# Shaping a minibinder against LSm6

A tyrosine lay on a strand near the C-terminus of the target, offering both an aromatic face to pack against and a hydroxyl for hydrogen bonds. That target was the U6 snRNA-associated Sm-like protein LSm6 from Basidiomycota, and its partner was an 85-residue minibinder.

Target sequence: MSDAAQPPPPAPPAETAGSPAEFLKNVVGKEVKVRIGQGIDYQGNLSCLDGYMNVAMENTKEVVDGQVTASFGDAFIRGNNVLYISAMEEI

Starting binder: NKYIYPSGLLGKPGMTKKEYLEFQEKKQKQFIKEFKREVKEDSLEYKFNLQYAESKLKQLEEMTDEEYKKFAKEDEEYFKKIYNQ

In silico complex, binder last:
Amino acid sequence: MSDAAQPPPPAPPAETAGSPAEFLKNVVGKEVKVRIGQGIDYQGNLSCLDGYMNVAMENTKEVVDGQVTASFGDAFIRGNNVLYISAMEEI
Amino acid sequence: NKYIYPSGLLGKPGMTKKEYLEFQEKKQKQFIKEFKREVKEDSLEYKFNLQYAESKLKQLEEMTDEEYKKFAKEDEEYFKKIYNQ
Repeated sequence: MSDAAQPPPPAPPAETAGSPAEFLKNVVGKEVKVRIGQGIDYQGNLSCLDGYMNVAMENTKEVVDGQVTASFGDAFIRGNNVLYISAMEEI
Repeated sequence: NKYIYPSGLLGKPGMTKKEYLEFQEKKQKQFIKEFKREVKEDSLEYKFNLQYAESKLKQLEEMTDEEYKKFAKEDEEYFKKIYNQ
């Protein structure tokens, strides 16, 4: 159930080729790893990322210390908890 | 659909701005240690994640105590609305 009640913040600064926001465009729709910390990752296909780094993903699985511990379909991860997002396939 | 809220990583309600900033600074240091081993520092991937981490800290540092209290209350209420669905 979607409940995006607040508007997203402005997009990150990125008006030129080679800028950091180009990374985001390259990974939307692709498999990513969302690192929370303490050995916990969520891996899945990135659907949407907002300016607070809130993450919407599909076919998401929880990976703890390299082992899959749970599987979800669609998942939403609050950006406050995100340590970093990395690509799991060439972009 | 499932919402993932690992509440222990967010800290507890009642953190002061200073405590929360220190918590987020520790996360940034952990980011630098871990991410440098995975990607090159001049990659777009590294720059994107570093820029976001730095922007978050800067915004938090620039908040007044009143703005922080509002931020913390809104964040807590947002979690309650989502989690109780």

All structures and binding effects here were predicted by computer, not measured in a laboratory. Each design carried several binder mutations and was compared with the baseline, the best design up to that point.

## Helix 1 and the paired strand

The first design was K27F/E38I/E45F/N49M. All four original residues made hydrogen bonds: K27 to the backbone of target N81, E38 to target Y84, and E45 and N49 to the backbone of target A87 and I85. Think of this set as a large predicted downgrade to binding. No reliable pose emerged, perhaps because hydrophobic side chains could not replace those bonds.

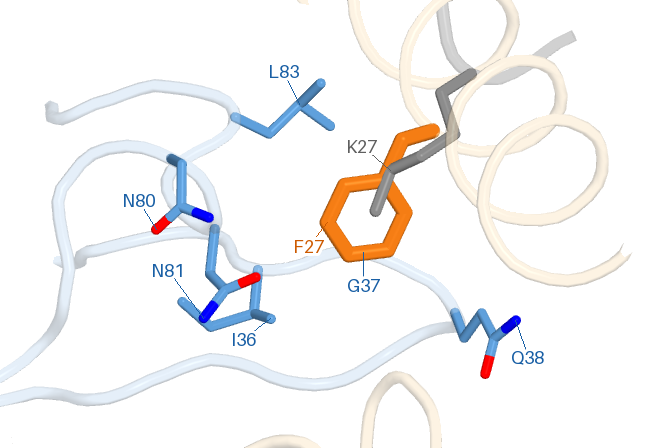
K27F near target N81 and L83, with the old side chain gray, the new one orange and target residues blue. In every panel, a dashed line is a polar contact in that particular model; the text follows the consensus of the predictions, so the two can differ.

Y3H/I4F/L10E/K27I altered Y3 and I4, which lay along target F76, as well as L10 against target N80 and K27 against target L83. In their presence, predicted binding appeared unaffected, and the baseline stayed. The binder shifted and its strand contacts weakened, but new hydrogen bonds from binder G11 and Q24 to target N81 and N80 may have compensated.

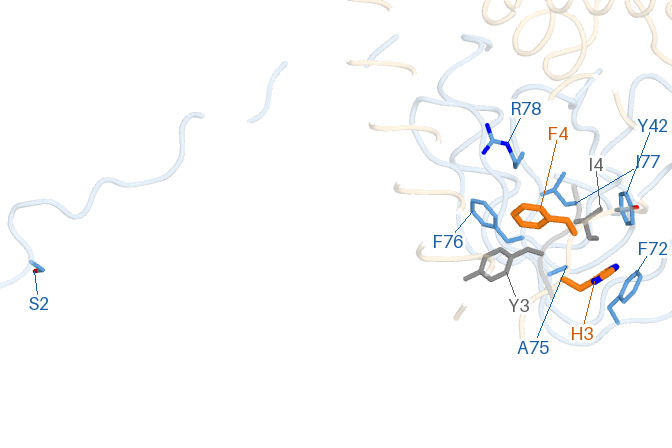
I4F and Y3H near target Y42, F72 and F76.

K2Q/E34Q/F35L/F48Y touched K2's backbone pairing with the target strand, E34's salt bridge to target R35, F35's packing on target Y84, and F48's seat among target P20, F23, L49 and M53. The combination was expected to lower affinity sharply. Without a dependable pose, the lost charge and the hydroxyl added at a hydrophobic patch were only suspects.

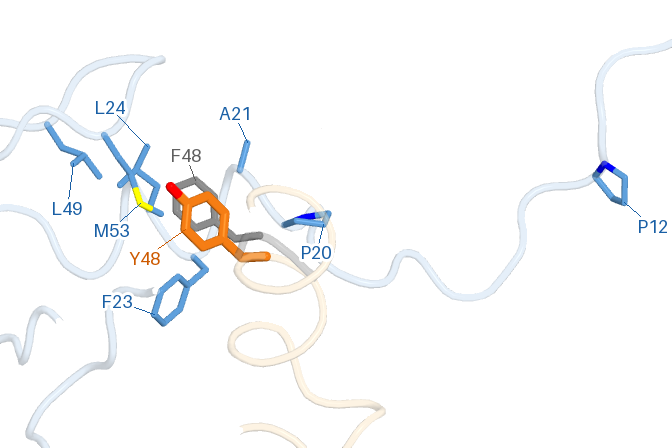
F48Y among target P20, F23, L49 and M53.

## Helix 2 and the patch around target F23

E45N/F48Y/K56Y/F79L changed both E45 and F48, which rested on target F23. K56 had only grazed target N80 and its neighbors, and F79 had no lasting contact. This variant was predicted to be a much weaker binder. Its placement was uncertain, leaving the shared F48Y as a possible but unisolated cause.

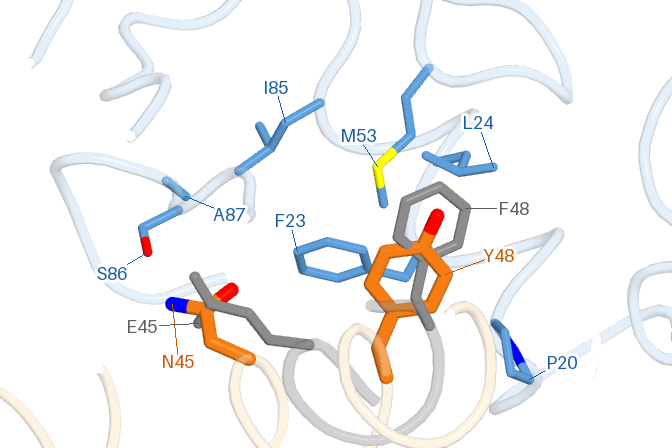
F48Y and E45N near target F23, M53 and S86.

L44F/F48M/F79Y/Q85R replaced L44, which covered target G18, S19, E22 and F23, along with F48 and two residues lacking steady contacts. In the model, it seemed to hurt binding. F44 kept only target G18, while M48 reached target L24 but lost L49 and M53, suggesting poorer coverage of the patch.

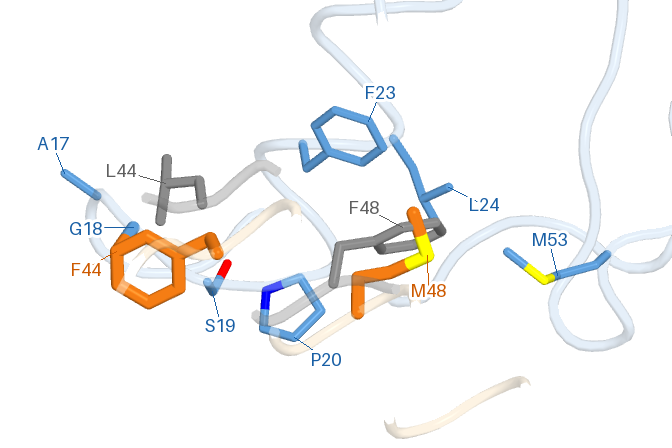
F48M and L44F near target G18, P20 and F23.

F35W/E38D/E45D/F48L enlarged the ring on target Y84, shortened the glutamates that reached target K33 and A87, and removed the ring on target F23. Computationally, it appeared to compromise binding severely. No convincing complex formed; the aspartates may have been too short for their partners.

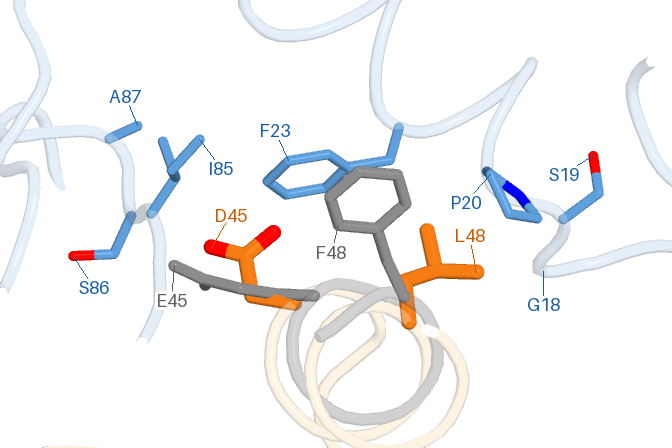
F48L and E45D near target P20, F23 and S86.

I4M/E38K/E45W/F79H involved I4, packed against target Y42, F72 and I77, both of those glutamates, and the uninvolved F79. It amounted to a predicted downgrade. In a shifted pose, W45 packed broadly from target F23 to A87, but M4 lost most contacts and K38 sat near the positive target R35. Repulsion and a lost salt bridge plausibly outweighed the extra packing.

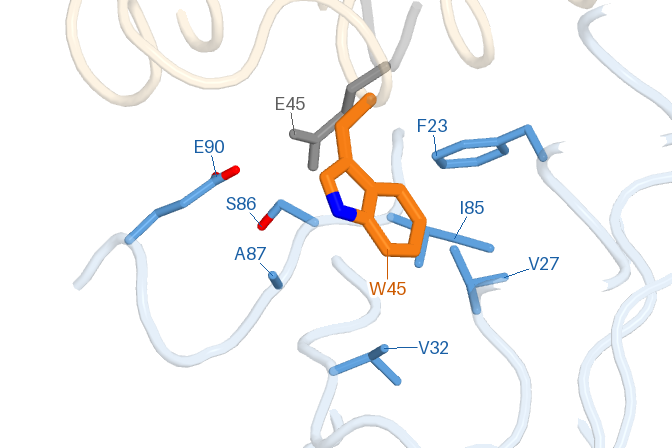
E45W among target F23, V27, V32 and I85.

## The flanks of the binder helices

I4P/F35R/L44P/F79Y revisited I4 by target Y42, F35 on target Y84, L44 by target G18, and F79. With these mutations, modelled binding looked unchanged, so none was kept. The pose moved, R35 hydrogen-bonded to target S86, and Y79 bonded to target R78 and N81. Those gains may have been offset by P4's lost strand pairing and binder R35's proximity to the positive target K33.

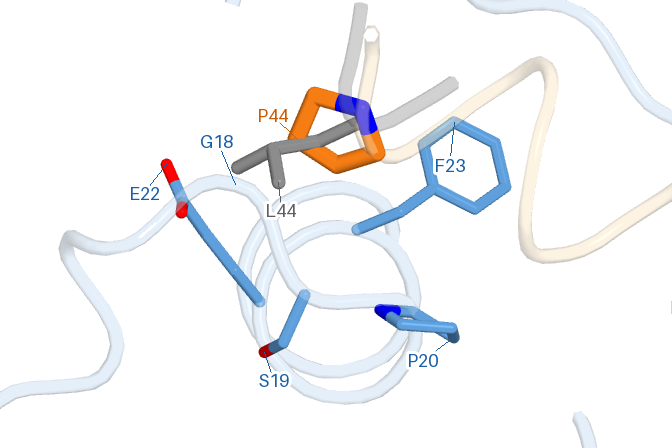
L44P beside target G18, E22 and F23.

K27H/K47I/N49Y/Y78H changed residues touching target N81, P20, I85 and R78, respectively. Affinity was expected to fall steeply. The binder found no trustworthy position, so the contacts gave no explanation, although tyrosine may have been too bulky for N49's backbone hydrogen bond.

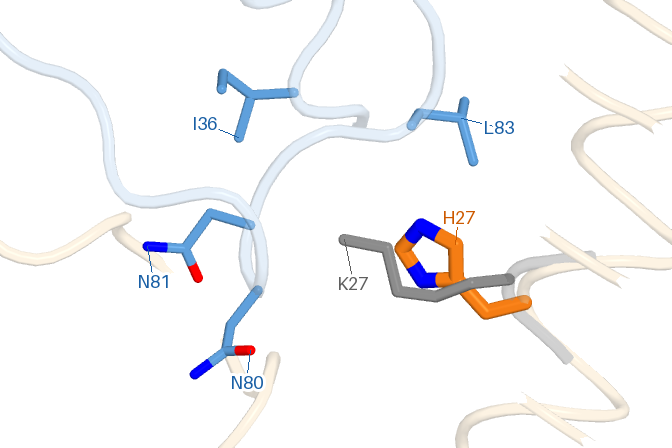
K27H, overlaid on the baseline pose, near target N81 and L83.

E45D/F48Y/N49S/D75N altered the helix 2 residues facing target F23 and I85, plus D75, which formed a salt bridge with target R78. This design was by far the weaker predicted binder. It had no reliable pose; shortening two hydrogen-bonding side chains while removing a charge was a plausible burden.

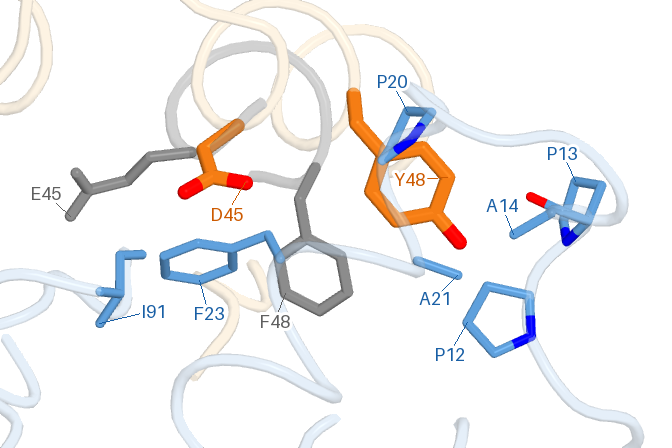
F48Y and E45D, overlaid on the baseline pose, near target P20 and F23.

## The strand carrying target Y84

Y3D/F31Y/E38I/D75S replaced Y3 on target F76, F31 on target L83 and Y84, and the acids paired with target K33 and R78. The prediction was that it hurt binding. The pose was unresolved, but neither salt bridge could have survived these substitutions.

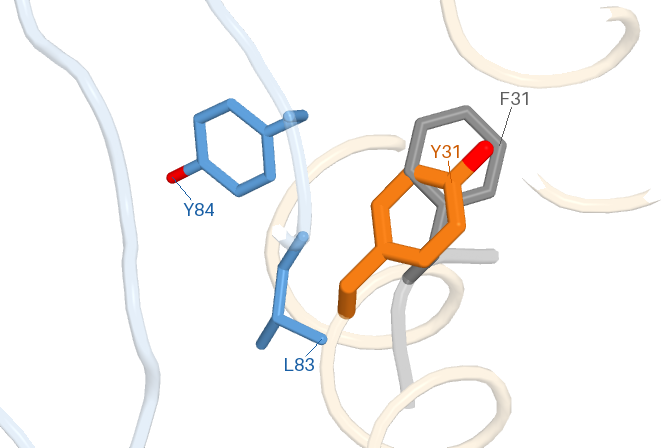
F31Y beside target L83 and Y84.

T16S/F35V/L44P/E45D combined a noncontacting position with F35 on target Y84 and S86, and L44 and E45 on target F23. Predicted binding appeared badly compromised, and no settled pose resulted. Since L44P had been tolerated in other company, the shortened side chains at 35 and 45 were likelier causes.

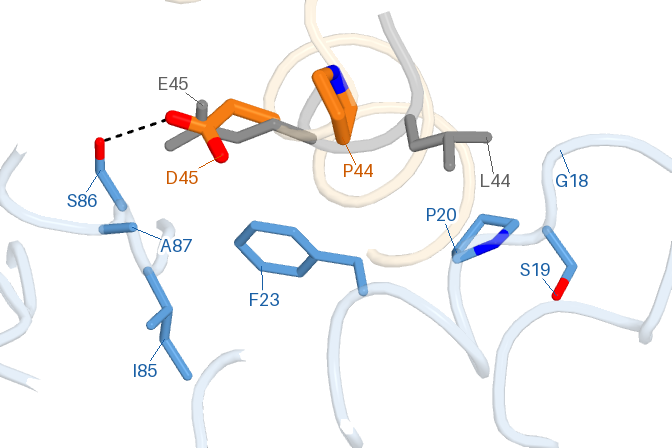
E45D and L44P near target G18, F23 and S86.

G8E/F31M/F35K/Q59R exchanged the two phenylalanines on target Y84 and two residues without steady contacts. Think of it as a predicted upgrade, and all four mutations entered the baseline. M31 preserved the packing, while K35 lay on target Y84 and hydrogen-bonded to S86. Binder E34 and E38 gained bonds to target Y84 and S86, respectively; E8 stayed clear and R59 brushed target Y52. A long chain with a polar tip seemed to suit this mixed surface, though no mutation was tested alone.

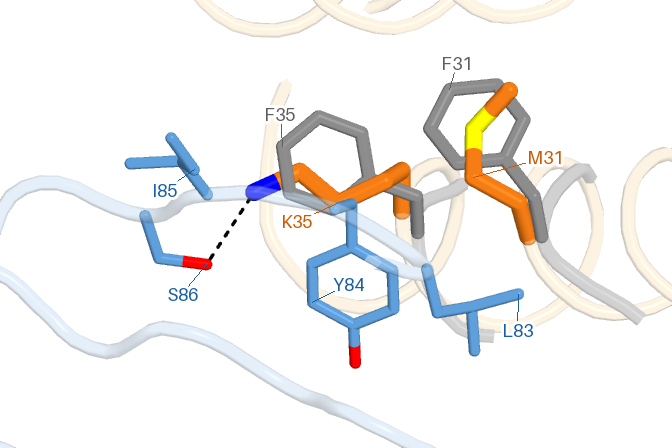
F35K and F31M along target L83, Y84, I85 and S86.

On this baseline, K27G/E38D/Y52E/D75N changed K27 on target L83, binder Y52 on target M53 and G79, and the acids bridging to target K33 and R78. Modelled binding appeared diminished. The pose shifted, D38 lost steady contact, and E52 lost the bond to target G79. N75 still bonded to target N80 but made no salt bridge, suggesting that both reach and charge mattered.

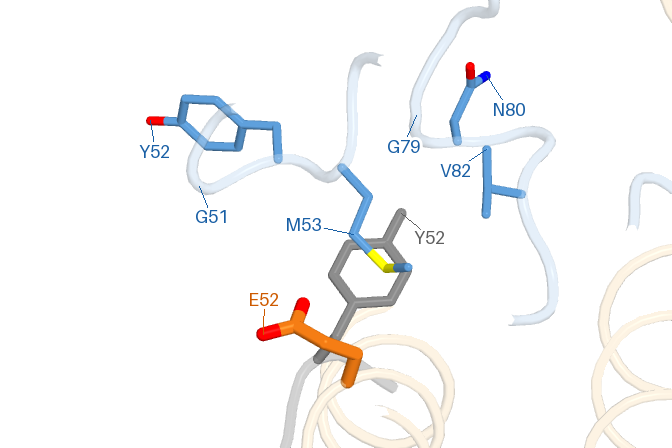
Y52E near target M53, G79 and N80.

K2D/E38F/D75T/F79A again replaced the acids paired with target K33 and R78, plus K2 and F79, which lightly touched target F76 and N81. It was expected to reduce affinity greatly. Both salt bridges vanished as the binder moved, and so did binder E34's bridge to target R35. New contacts at target N80 apparently could not make up for them.

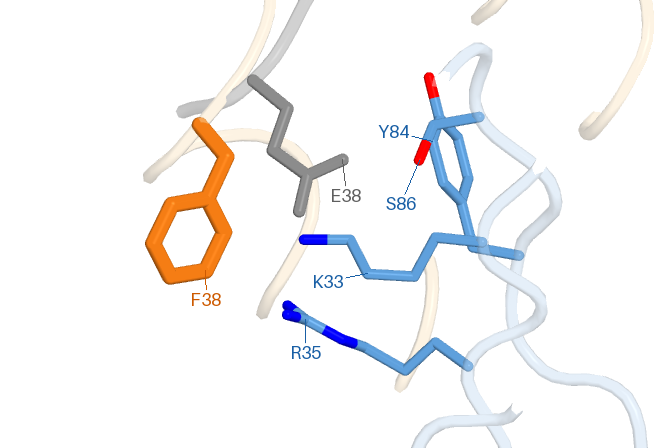
E38F near target K33, R35, Y84 and S86.

I4M/L9R/E38D/E45Q concerned I4 on target I77, L9 on target I36 and G37, and the glutamates at target K33 and A87. The result was a far weaker predicted binder. Q45 retained its contacts and M4 moved to target F72 and A75, but R9 disengaged and D38 merely skimmed target Y84. Those two losses offered the likeliest explanation.

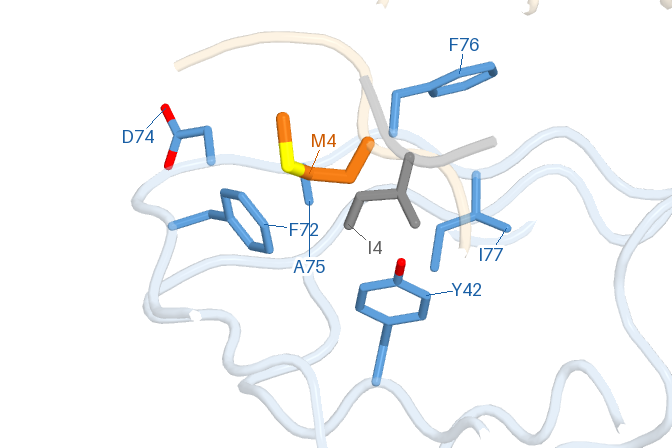
I4M near target F72, A75 and I77.

## The loop from target R78 to N81

K27R/L44P/Q51E/D75E changed K27 on target L83, L44 and Q51 on either side of the region around target P20, and D75 at target R78 and N80. It seemed to help predicted binding, and all four mutations were carried forward. R27 hydrogen-bonded to the backbone of target I36 and N81, while the other three largely preserved their contacts. Binder K2 and K35 also gained bonds to the target backbone. Arginine's long reach and multiple donors may have contributed, but the gain belonged to the whole set.

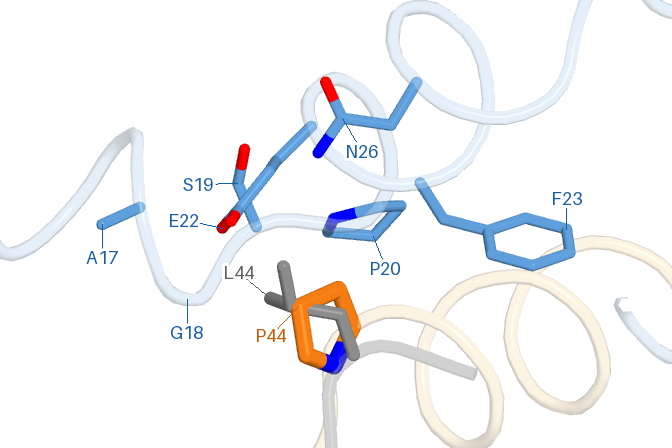
L44P against target G18, E22 and F23.

L9V/Y20F/R59K/E75F replaced L9 on target Q38, Y20 just touching target N80, R59 on target Y52, and E75 at target R78. By calculation, it appeared to impair binding. V9 found target I36, but the other three contacts faded, as did binder Y78's packing on target R78. Losing the acid beside that arginine was a likely cost.

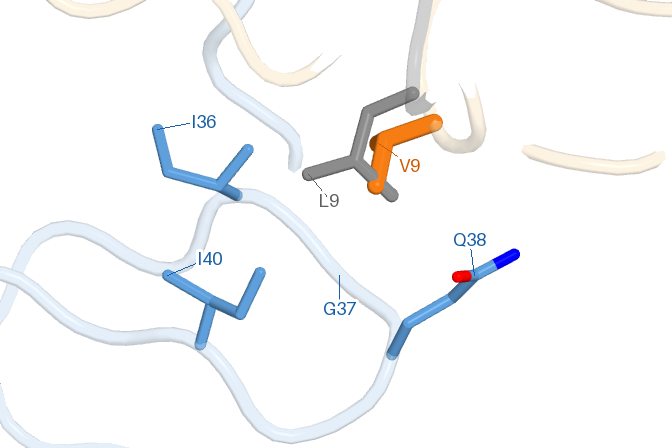
L9V near target I36 and Q38.

R27H/K35N/Y52F/F71Y altered three residues bonded to the target backbone, R27 at I36 and N81, K35 at I85 and binder Y52 at G79, plus F71 on target N80. It was a major predicted downgrade. Y71 gained a hydrogen bond to target N80, but all those backbone bonds disappeared. H27 and N35 were probably too short, and F52 lacked the hydroxyl.

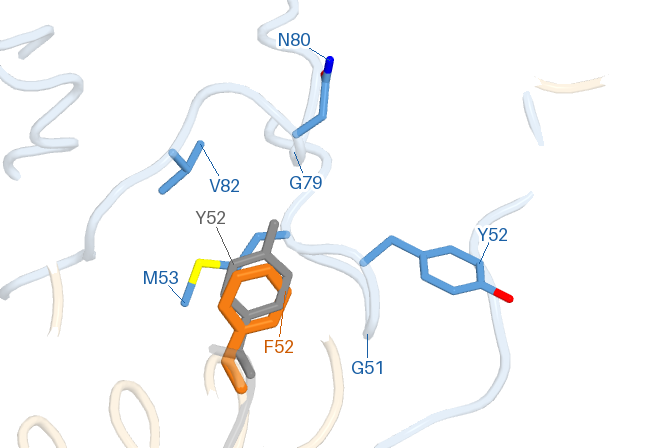
Y52F near target Y52, M53 and G79.

## What LSm6 wanted from a binder

The best design combined G8E/F31M/F35K/Q59R with K27R/L44P/Q51E/D75E. It was predicted to bind far better than the start, with a confidently modelled interface.

Final binder: NKYIYPSELLGKPGMTKKEYLEFQEKRQKQMIKEKKREVKEDSPEYKFNLEYAESKLKRLEEMTDEEYKKFAKEEEEYFKKIYNQ

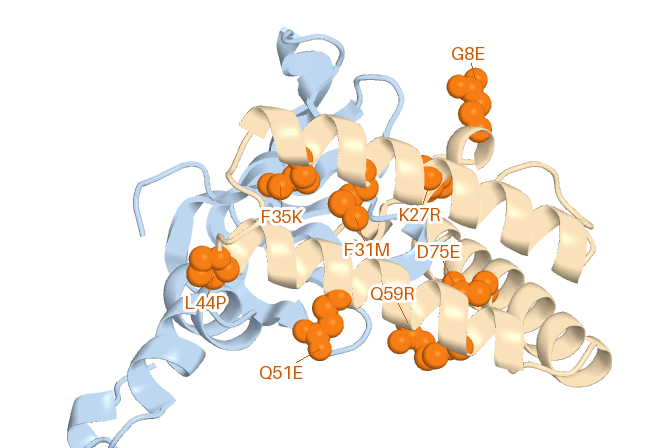
The final complex, with the target pale blue, the binder pale orange and side chains differing from the start as orange spheres.

Because mutations came in groups, the lessons for single positions remained inferences. The predictions favored binder F48 on the hydrophobic patch of target P20, F23, L24, L49 and M53, with E45 and N49 alongside; every design replacing any of these three fared worse. They also favored acids facing the target's positive residues: binder E34 at R35, E38 at K33, and aspartate or glutamate at 75 facing R78.

Around target Y84, the preferred arrangement paired packing from binder M31 with long hydrogen-bond donors, R27 and K35. Binder Y52 added both a ring for target M53 and a hydroxyl for the G79 backbone. Binder residues 2 to 4 paired with the target strand, although some changes there were tolerated, as was proline at 44.

The predictions argued against shortening E38, putting a positive charge in its place, removing the acid at 75, or trading away the side chains that bonded to the target backbone for smaller ones.